# Designing a minibinder against a bacterial PIN domain-containing protein

The target was a PIN domain-containing protein from bacteria.

Target sequence: MKLYLLDANVLITANRDYYSMEMVPVFWEWLLHMAERGHVKMPIETLEEVRDGGGKVKKDALVSWLNRADVYEKLVLEEDAVPEIVAAVMAKGYAPDLDETELEAVGRDPFLIAYAAADRDNRVVVSIEVSAPAKKRANRRVPDACHDNGVSVCNTFTMLRELGFTTAWIKPAA

Starting binder: MFRAEYLPELKEFAENLTRYLSRLIKRYRRRAESGDDDDDRSERFFRRLERLRRKLKEIIKEAE

A model of the two together, with the target as the first chain:
């Protein structure tokens, strides 16, 4: 069974556009169940990017949800990044000579891809970004950087299909 | 497995990534000192950033 590693925008768009916590709470219960079983995780760098970028978003329902200890601990990937892999991902997926401004623009995406690259056969990056191979350096898209690093990538809906999410899902008895 | 063929570019990239991590560590240290954030989770993240930076500095030293 594959482990799906979520980009920050996967949860943001799920809450904003597809499965709002108010209207579709079963999605978020299901997601936590998948995280508890080890099928879905978020790298700590990605989680902190959501928390950090949301200073004014601290009152957002998603950020509040992520700040719950029972949510955070189930979702976070308890693993250190491998520096050689992060460096290789940045060089192969973006550029070998990114400057500090470009590194800031790339943000936390190379960490996400590197966690998947550490176990390529068993891990999949989940991203809502659309491939744009002509983009260069810091502007490269996650799916394109994944491809350049031999990392599997899919979108949210593919992940949901592979893991069998339906609104008819019933949380198993404790 | 890590591939040795990336070693020359790895040093330069590790130096840039180390500088980026230092800026991020400084930002989180400042937030922790001001009391604006959850100490347990911020401390966990901060410690992981420090470990990563330390390992990158070791790579840079070994690549001389």
């Amino acid at each position: 069974m594959k482990l799906y590693l979520l980009d920050a925008n996967v949860l943001i768009t799920a809450n904003r556009d597809y499965y709002s916590m108010e209207m579709v709470p079963v999605f978020w219960e299901w997601l936590l169940h998948m995280a508890e079983r080890g099928h879905v995780k978020m790298p700590i760098e990605t989680l902190e990017e959501v928390r950090d970028g949301g200073g004014k978003v601290k009152k957002d329902a998603l950020v509040s949800w992520l700040n719950r200890a029972d949510v955070y601990e189930k979702l976070v990937l308890e693993e250190d990044a491998v520096p050689e892999i992060v460096a290789a991902v940045m060089a192969k997926g973006y550029a070998p000579d990114l400057d500090e401004t470009e590194l800031e623009a790339v943000g936390r995406d190379p960490f996400l891809i590197a966690y998947a690259a550490a176990d390529r056969d068993n891990r999949v990056v989940v991203s809502i970004e659309v491939s744009a191979p002509a983009k260069k350096r810091a502007n490269r898209r996650v799916p394109d950087a994944c491809h350049d690093n031999g990392v599997s990538v899919c979108n949210t809906f593919t992940m949901l299909r592979e893991l069998g999410f339906t609104t008819a899902w019933i949380k198993p008895a404790a | 497995m890590f591939r040795a063929e990336y070693l020359p570019e790895l040093k330069e990239f590790a130096e840039n990534l180390t500088r980026y991590l230092s800026r991020l560590i400084k930002r989180y240290r400042r937030r922790a000192e001001s009391g604006d954030d959850d100490d347990d989770r911020s401390e966990r993240f901060f410690r992981r950033l420090e470990r990563l930076r330390r390992k990158l500095k070791e790579i840079i030293k070994e690549a001389e």

All structures and outcomes here are a model's predictions, and none was verified by experiment.

## Helix 2 opposite the target's Ile44 and Tyr72

The first step was Phe45Asn in the binder's helix 2, and the predicted interaction with the target suffered badly. Phe45 had rested against the target's Ile44, Glu45 and Glu48, but with asparagine the model could not place the binder reliably. A small polar amide probably could not cover isoleucine and the glutamate stems as the ring had. The starting design remained the running best.

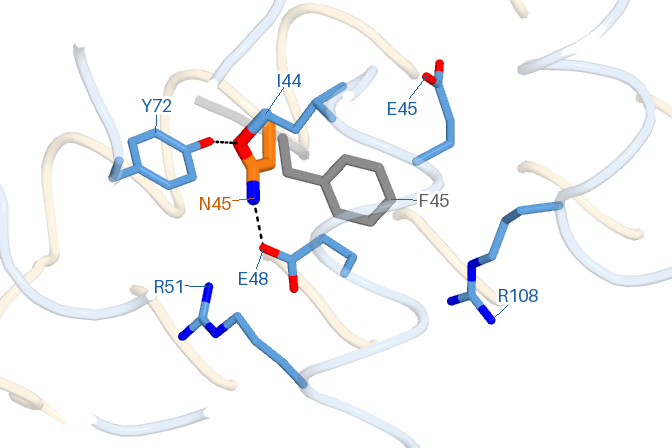
Phe45Asn near the target's Ile44, Glu45 and Glu48, with the old side chain gray, the new one orange and target residues blue. Here and below, any dashes link polar atoms that lie close in one sampled model; the text counts only contacts that most of the models share.

Arg41Tyr, on the same helix, came out as affinity-neutral in the prediction and was not kept. Arginine had packed against the target's Arg51, Asn67 and Tyr72 and hydrogen-bonded to the Asn67 backbone. Tyrosine gave up Asn67 but lay against Arg51, Ala69 and Tyr72, suggesting that neither the charge nor that hydrogen bond was essential.

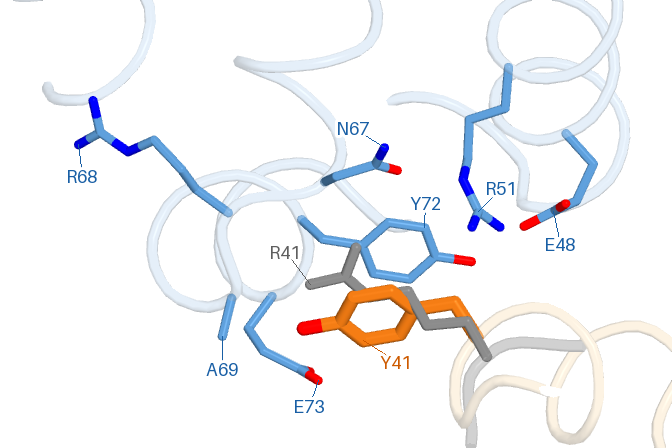
Arg41Tyr among the target's Arg51, Asn67, Ala69 and Tyr72.

After Arg41Thr, the binder was predicted to bind more loosely, so the running best stood. Threonine still touched the target's Tyr72 and hydrogen-bonded to its Arg51, but it lost Asn67 and no longer packed against Arg51. Taken with the tyrosine result, this suggested that the site wanted a large side chain more than a particular polar group.

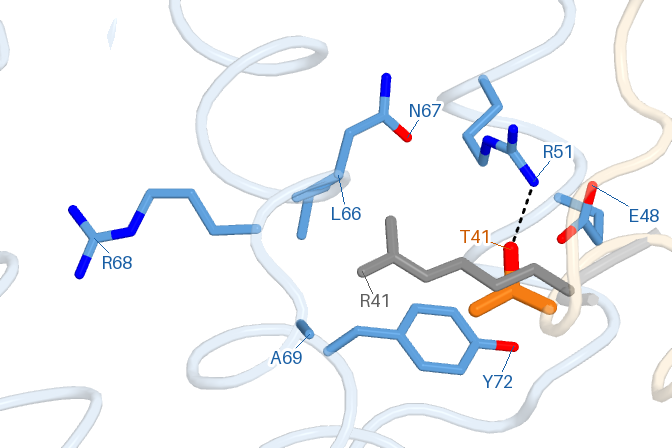
Arg41Thr beside the target's Arg51, Asn67 and Tyr72.

## Across the two binder helices

With Leu24His in helix 1, the modelled interaction suffered heavily, and the replacement was dropped. Leucine had lain against the target's Arg108, whereas the variant had no dependable binding pose. Arginine's hydrocarbon stem offers a greasy surface, and a rigid, polar imidazole was presumably a poor substitute against it.

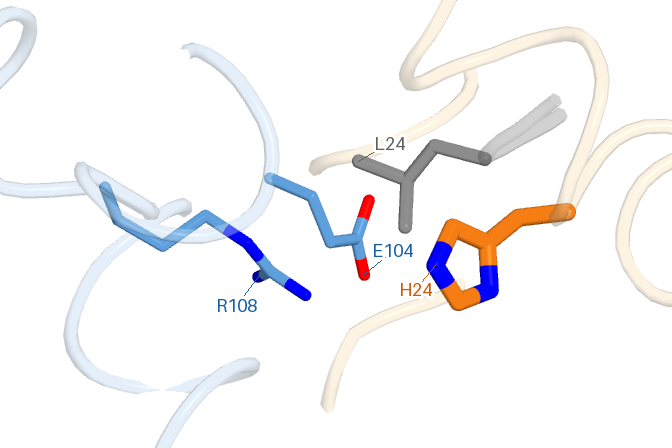
Leu24His, laid onto the earlier design's pose, near the target's Glu104 and Arg108.

Arg48Met in helix 2 was predicted to be strongly affinity-reducing and was also discarded. The arginine had formed a salt bridge with the target's Asp80, hydrogen-bonded to Tyr115 and the backbone of Leu77 and Glu79, and packed against Ile44 and Glu79. The methionine variant could not be positioned with confidence. Methionine has length but neither charge nor side-chain hydrogen-bond donors, which this acidic loop apparently needed.

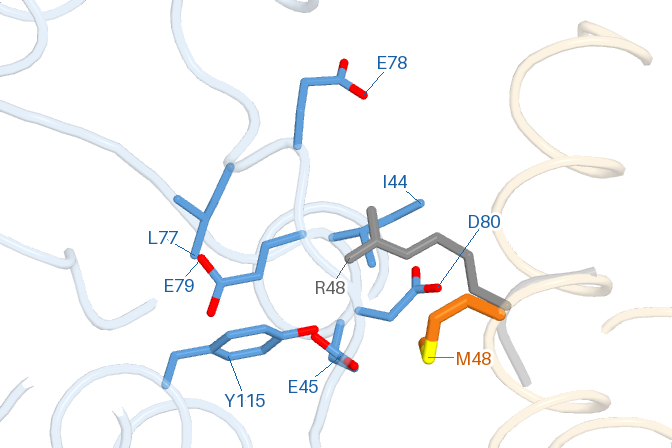
Arg48Met with the target's Ile44, Leu77, Glu79, Asp80 and Tyr115.

After Leu56Val, further down helix 2, the binder was expected to bind as before, and leucine stayed. Both side chains packed against the target's Pro83, so a shorter hydrophobe seemed sufficient. Helix 1 exchanged some contacts with little net effect.

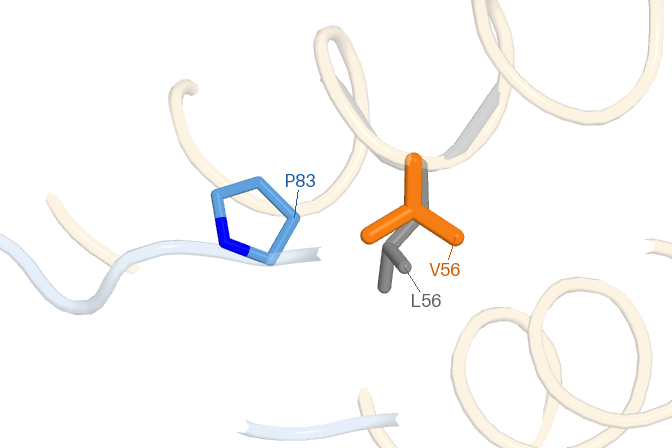
Leu56Val against the target's Pro83.

The predicted interaction suffered with Leu21Phe in helix 1, leaving the running best unchanged. Leucine had only grazed the target's Phe111, while phenylalanine packed against it, so the contacts did not explain the decline. The ring may have crowded its surroundings; in any case, more contact did not make a better design.

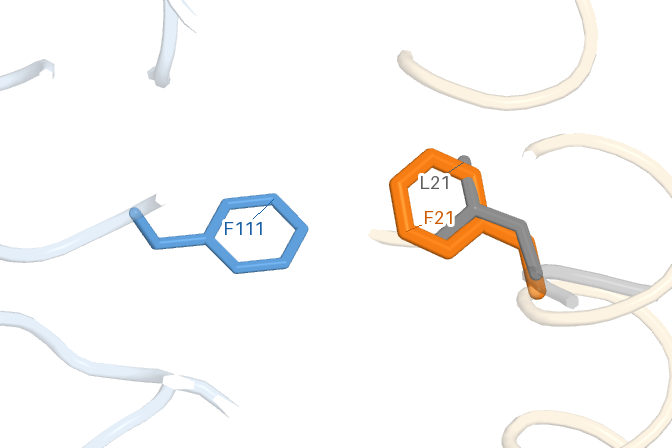
Leu21Phe next to the target's Phe111.

The next step, Arg31Tyr, was computed to be sharply affinity-reducing and was not adopted. Arg31, toward the end of helix 1, had formed a salt bridge with the target's Asp52. With tyrosine, no trustworthy pose emerged. A neutral ring cannot balance a carboxylate's charge, so the ion pair may have helped anchor this end of the binder.

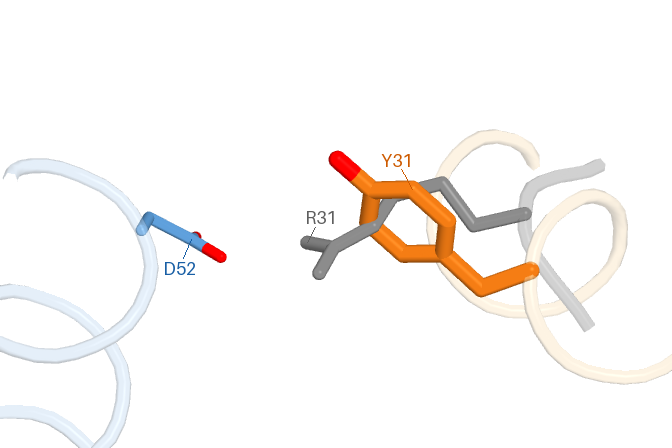
Arg31Tyr opposite the target's Asp52.

## The binder's N-terminal region

After Arg3Gln in the N-terminal loop, the binder was expected to bind much as before, and Arg3 was retained. Arginine had merely brushed the target's Lys92, and glutamine made an equally faint contact with Glu84. The position seemed too peripheral for its charge to matter.

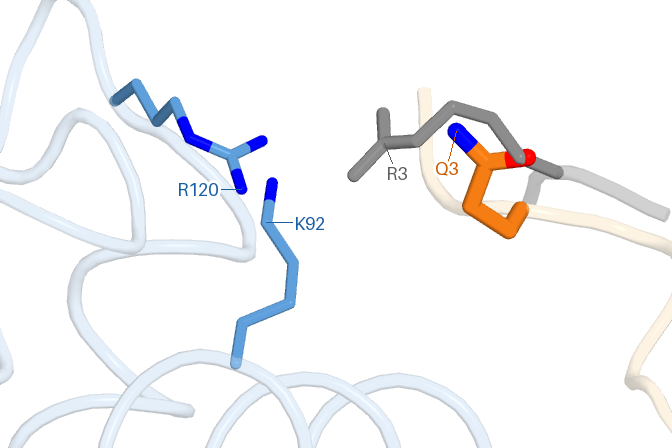
Arg3Gln with the target's Lys92 and Arg120.

With Ala14Met in helix 1, the predicted interaction benefited, and this variant became the running best. Alanine had made no consistent contact, while methionine reached the target's Ala87. A flexible nonpolar chain plausibly suited the exposed methyl group on that helix. The binder's Arg48 also gained a salt bridge to the target's Glu78 and lost its hydrogen bond to Tyr115, so the benefit may not have been purely local.

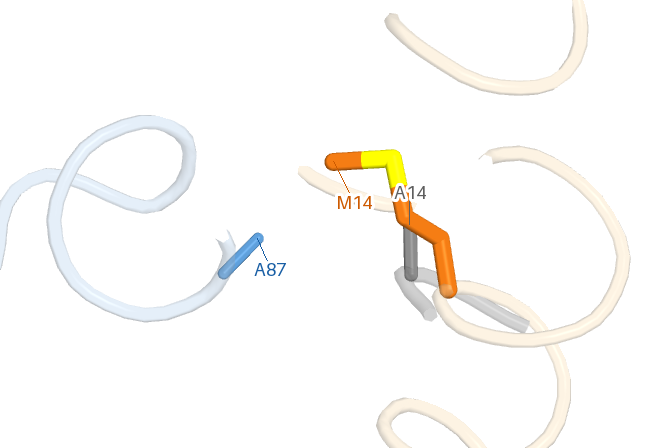
Ala14Met beside the target's Ala87.

Phe13Ala, made on top of Met14, was predicted to be strongly affinity-enhancing and became the new running best. Phenylalanine had packed against the target's Ala87, Met90, Pro96, Leu98 and Leu103, and alanine kept only Ala87. However, the binder's Glu9 regained its contact with the target's Pro96, and the binder's Leu10 settled onto Ala87 and Ala88. The ring had perhaps propped helix 1 away from the surface. Whether the gain depended on Met14 was not tested.

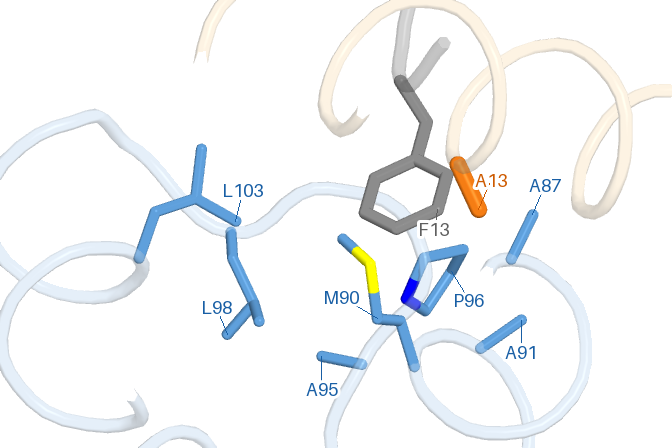
Phe13Ala near the target's Ala87, Met90, Pro96, Leu98 and Leu103.

## Along the flanks of the helices

After Arg23Tyr in helix 1, the binder was predicted to bind about as tightly as the running best, which kept its arginine. The salt bridge to the target's Glu104 gave way to a hydrogen bond and packing against the same residue. That apparently made a fair trade, unlike the same replacement at binder position 31.

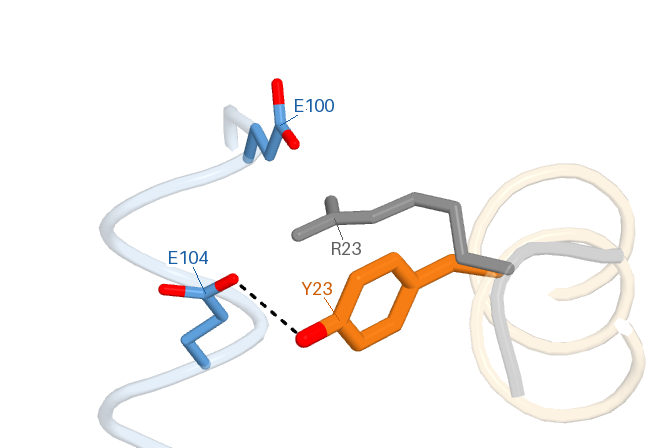
Arg23Tyr facing the target's Glu100 and Glu104.

The modelled interaction was essentially unaffected by Ile59Val, which was not carried forward. In the running best, this helix 2 isoleucine only skimmed the target's Pro83 and Glu84. Valine packed against Glu84, but such a small adjustment at the rim seemed to count for little.

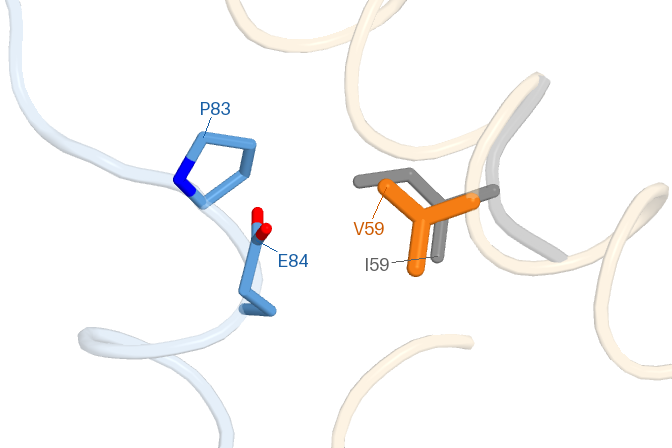
Ile59Val by the target's Pro83 and Glu84.

Tyr28Gln in helix 1 was affinity-neutral by prediction and was set aside. Tyrosine had packed against the target's Glu48 and Asp52 and hydrogen-bonded to Asp52 and Arg108, while glutamine held no lasting contact. The binder's Asn16 picked up packing against the target's Met90 and Asp97, though it lost a hydrogen bond to the Pro96 backbone. Either such shifts compensated, or Tyr28 contributed less than its contacts implied.

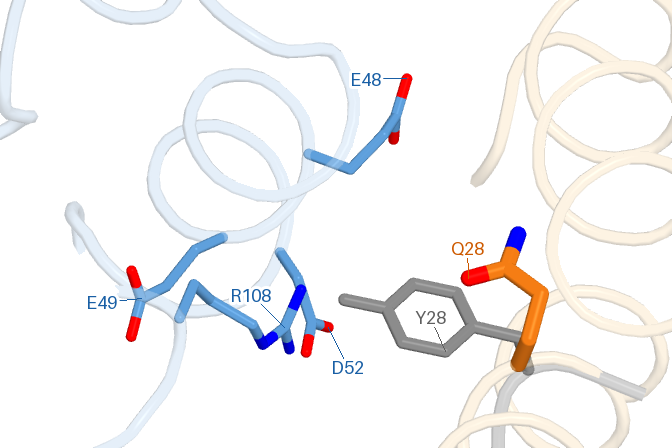
Tyr28Gln near the target's Glu48, Asp52 and Arg108.

After Arg41Phe, the binder was expected to bind as before, so Arg41 stayed. Arginine had hydrogen-bonded to the backbone of the target's Leu66 and Asn67, but had also sat close to the like-charged Arg51. Phenylalanine gave up those bonds, removed the repulsion and packed against the target's Ile44, Leu47, Glu48, Arg51 and Tyr72. This fitted the earlier inference about size, since both aromatics held level where threonine had fallen short.

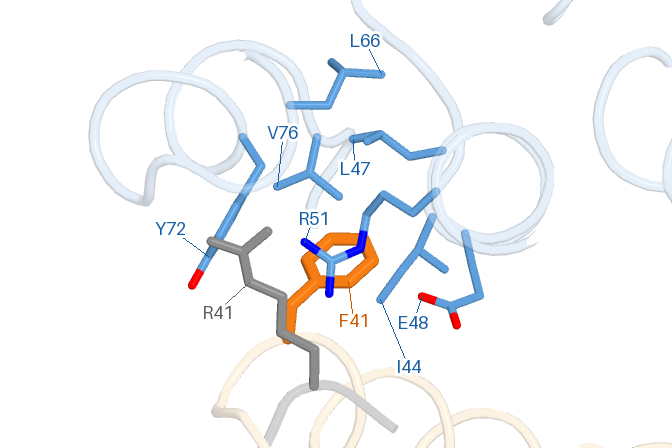
Arg41Phe among the target's Ile44, Leu47, Glu48, Arg51 and Tyr72.

With Leu49Phe in helix 2, the computed interaction suffered, and the running best held. Leucine had no persistent target contact, and phenylalanine reached the target's Glu45. Meanwhile, the binder's Leu21 lost its packing on Phe111, and its Tyr28 lost packing on the target's Glu48 and Asp52. The added bulk may have displaced helix 1.

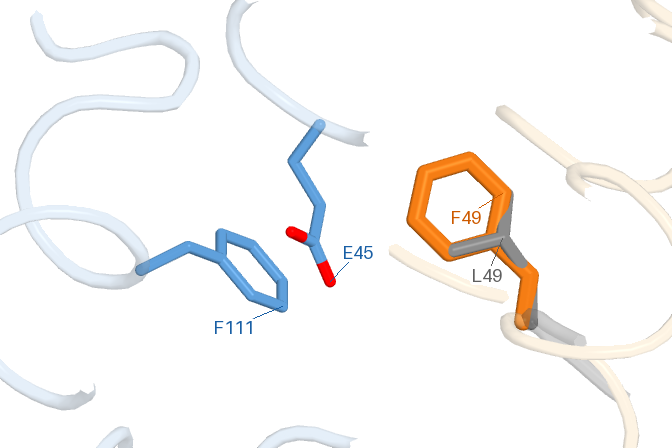
Leu49Phe with the target's Glu45 and Phe111.

Lys26Arg in helix 1 was predicted to be affinity-neutral and was not kept. Neither side chain engaged the target consistently, and the positive charge was preserved, so little had changed.

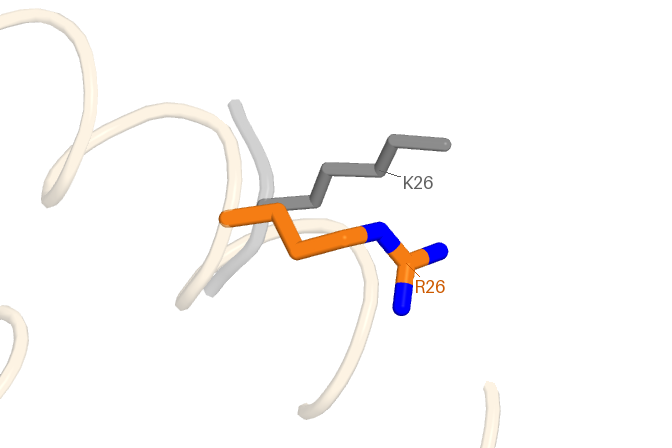
Lys26Arg, with no target residue close enough to be drawn.

## The interface as a whole

The best design overall carried Phe13Ala and Ala14Met. It was predicted to be far better than the start, with a confidently modelled interface.

Final binder: MFRAEYLPELKEAMENLTRYLSRLIKRYRRRAESGDDDDDRSERFFRRLERLRRKLKEIIKEAE

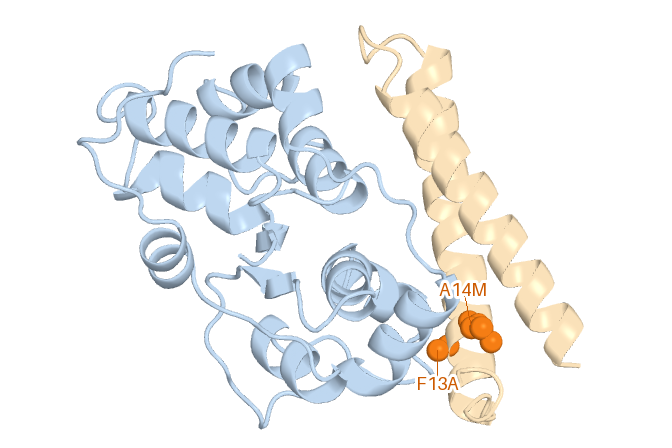
The whole final complex, with the target pale blue, the binder pale orange and the side chains that differ from the start as orange spheres.

The predictions favored preserving two kinds of anchor. One was positive charge facing the target's acidic groups: binder Arg48 at the Asp80 loop and binder Arg31 at Asp52. The other was nonpolar packing: binder Phe45 on the target's Ile44, Glu45 and Glu48, and binder Leu24 on Arg108. Only one alternative was tried at each, but every one left the pose uncertain.

Around the target's Ala87, the predictions favored a small side chain at binder position 13 and a longer, flexible hydrophobe at 14. Binder Leu10, Leu17 and Leu52 extended the nonpolar contact over the target's Pro83-to-Met90 stretch and Phe111, although they were never varied. Position 41 appeared to need a large side chain, whether arginine or aromatic, and valine sufficed at 56. Positions 3, 23, 26, 28 and 59 tolerated the replacements tried.

The predictions argued against neutralizing the anchoring arginines, making the nonpolar anchors polar, shrinking position 41, or placing phenylalanine at binder positions 13, 21 or 49. At those positions the ring touched more of the target, yet the smaller side chain gave the better predicted binder.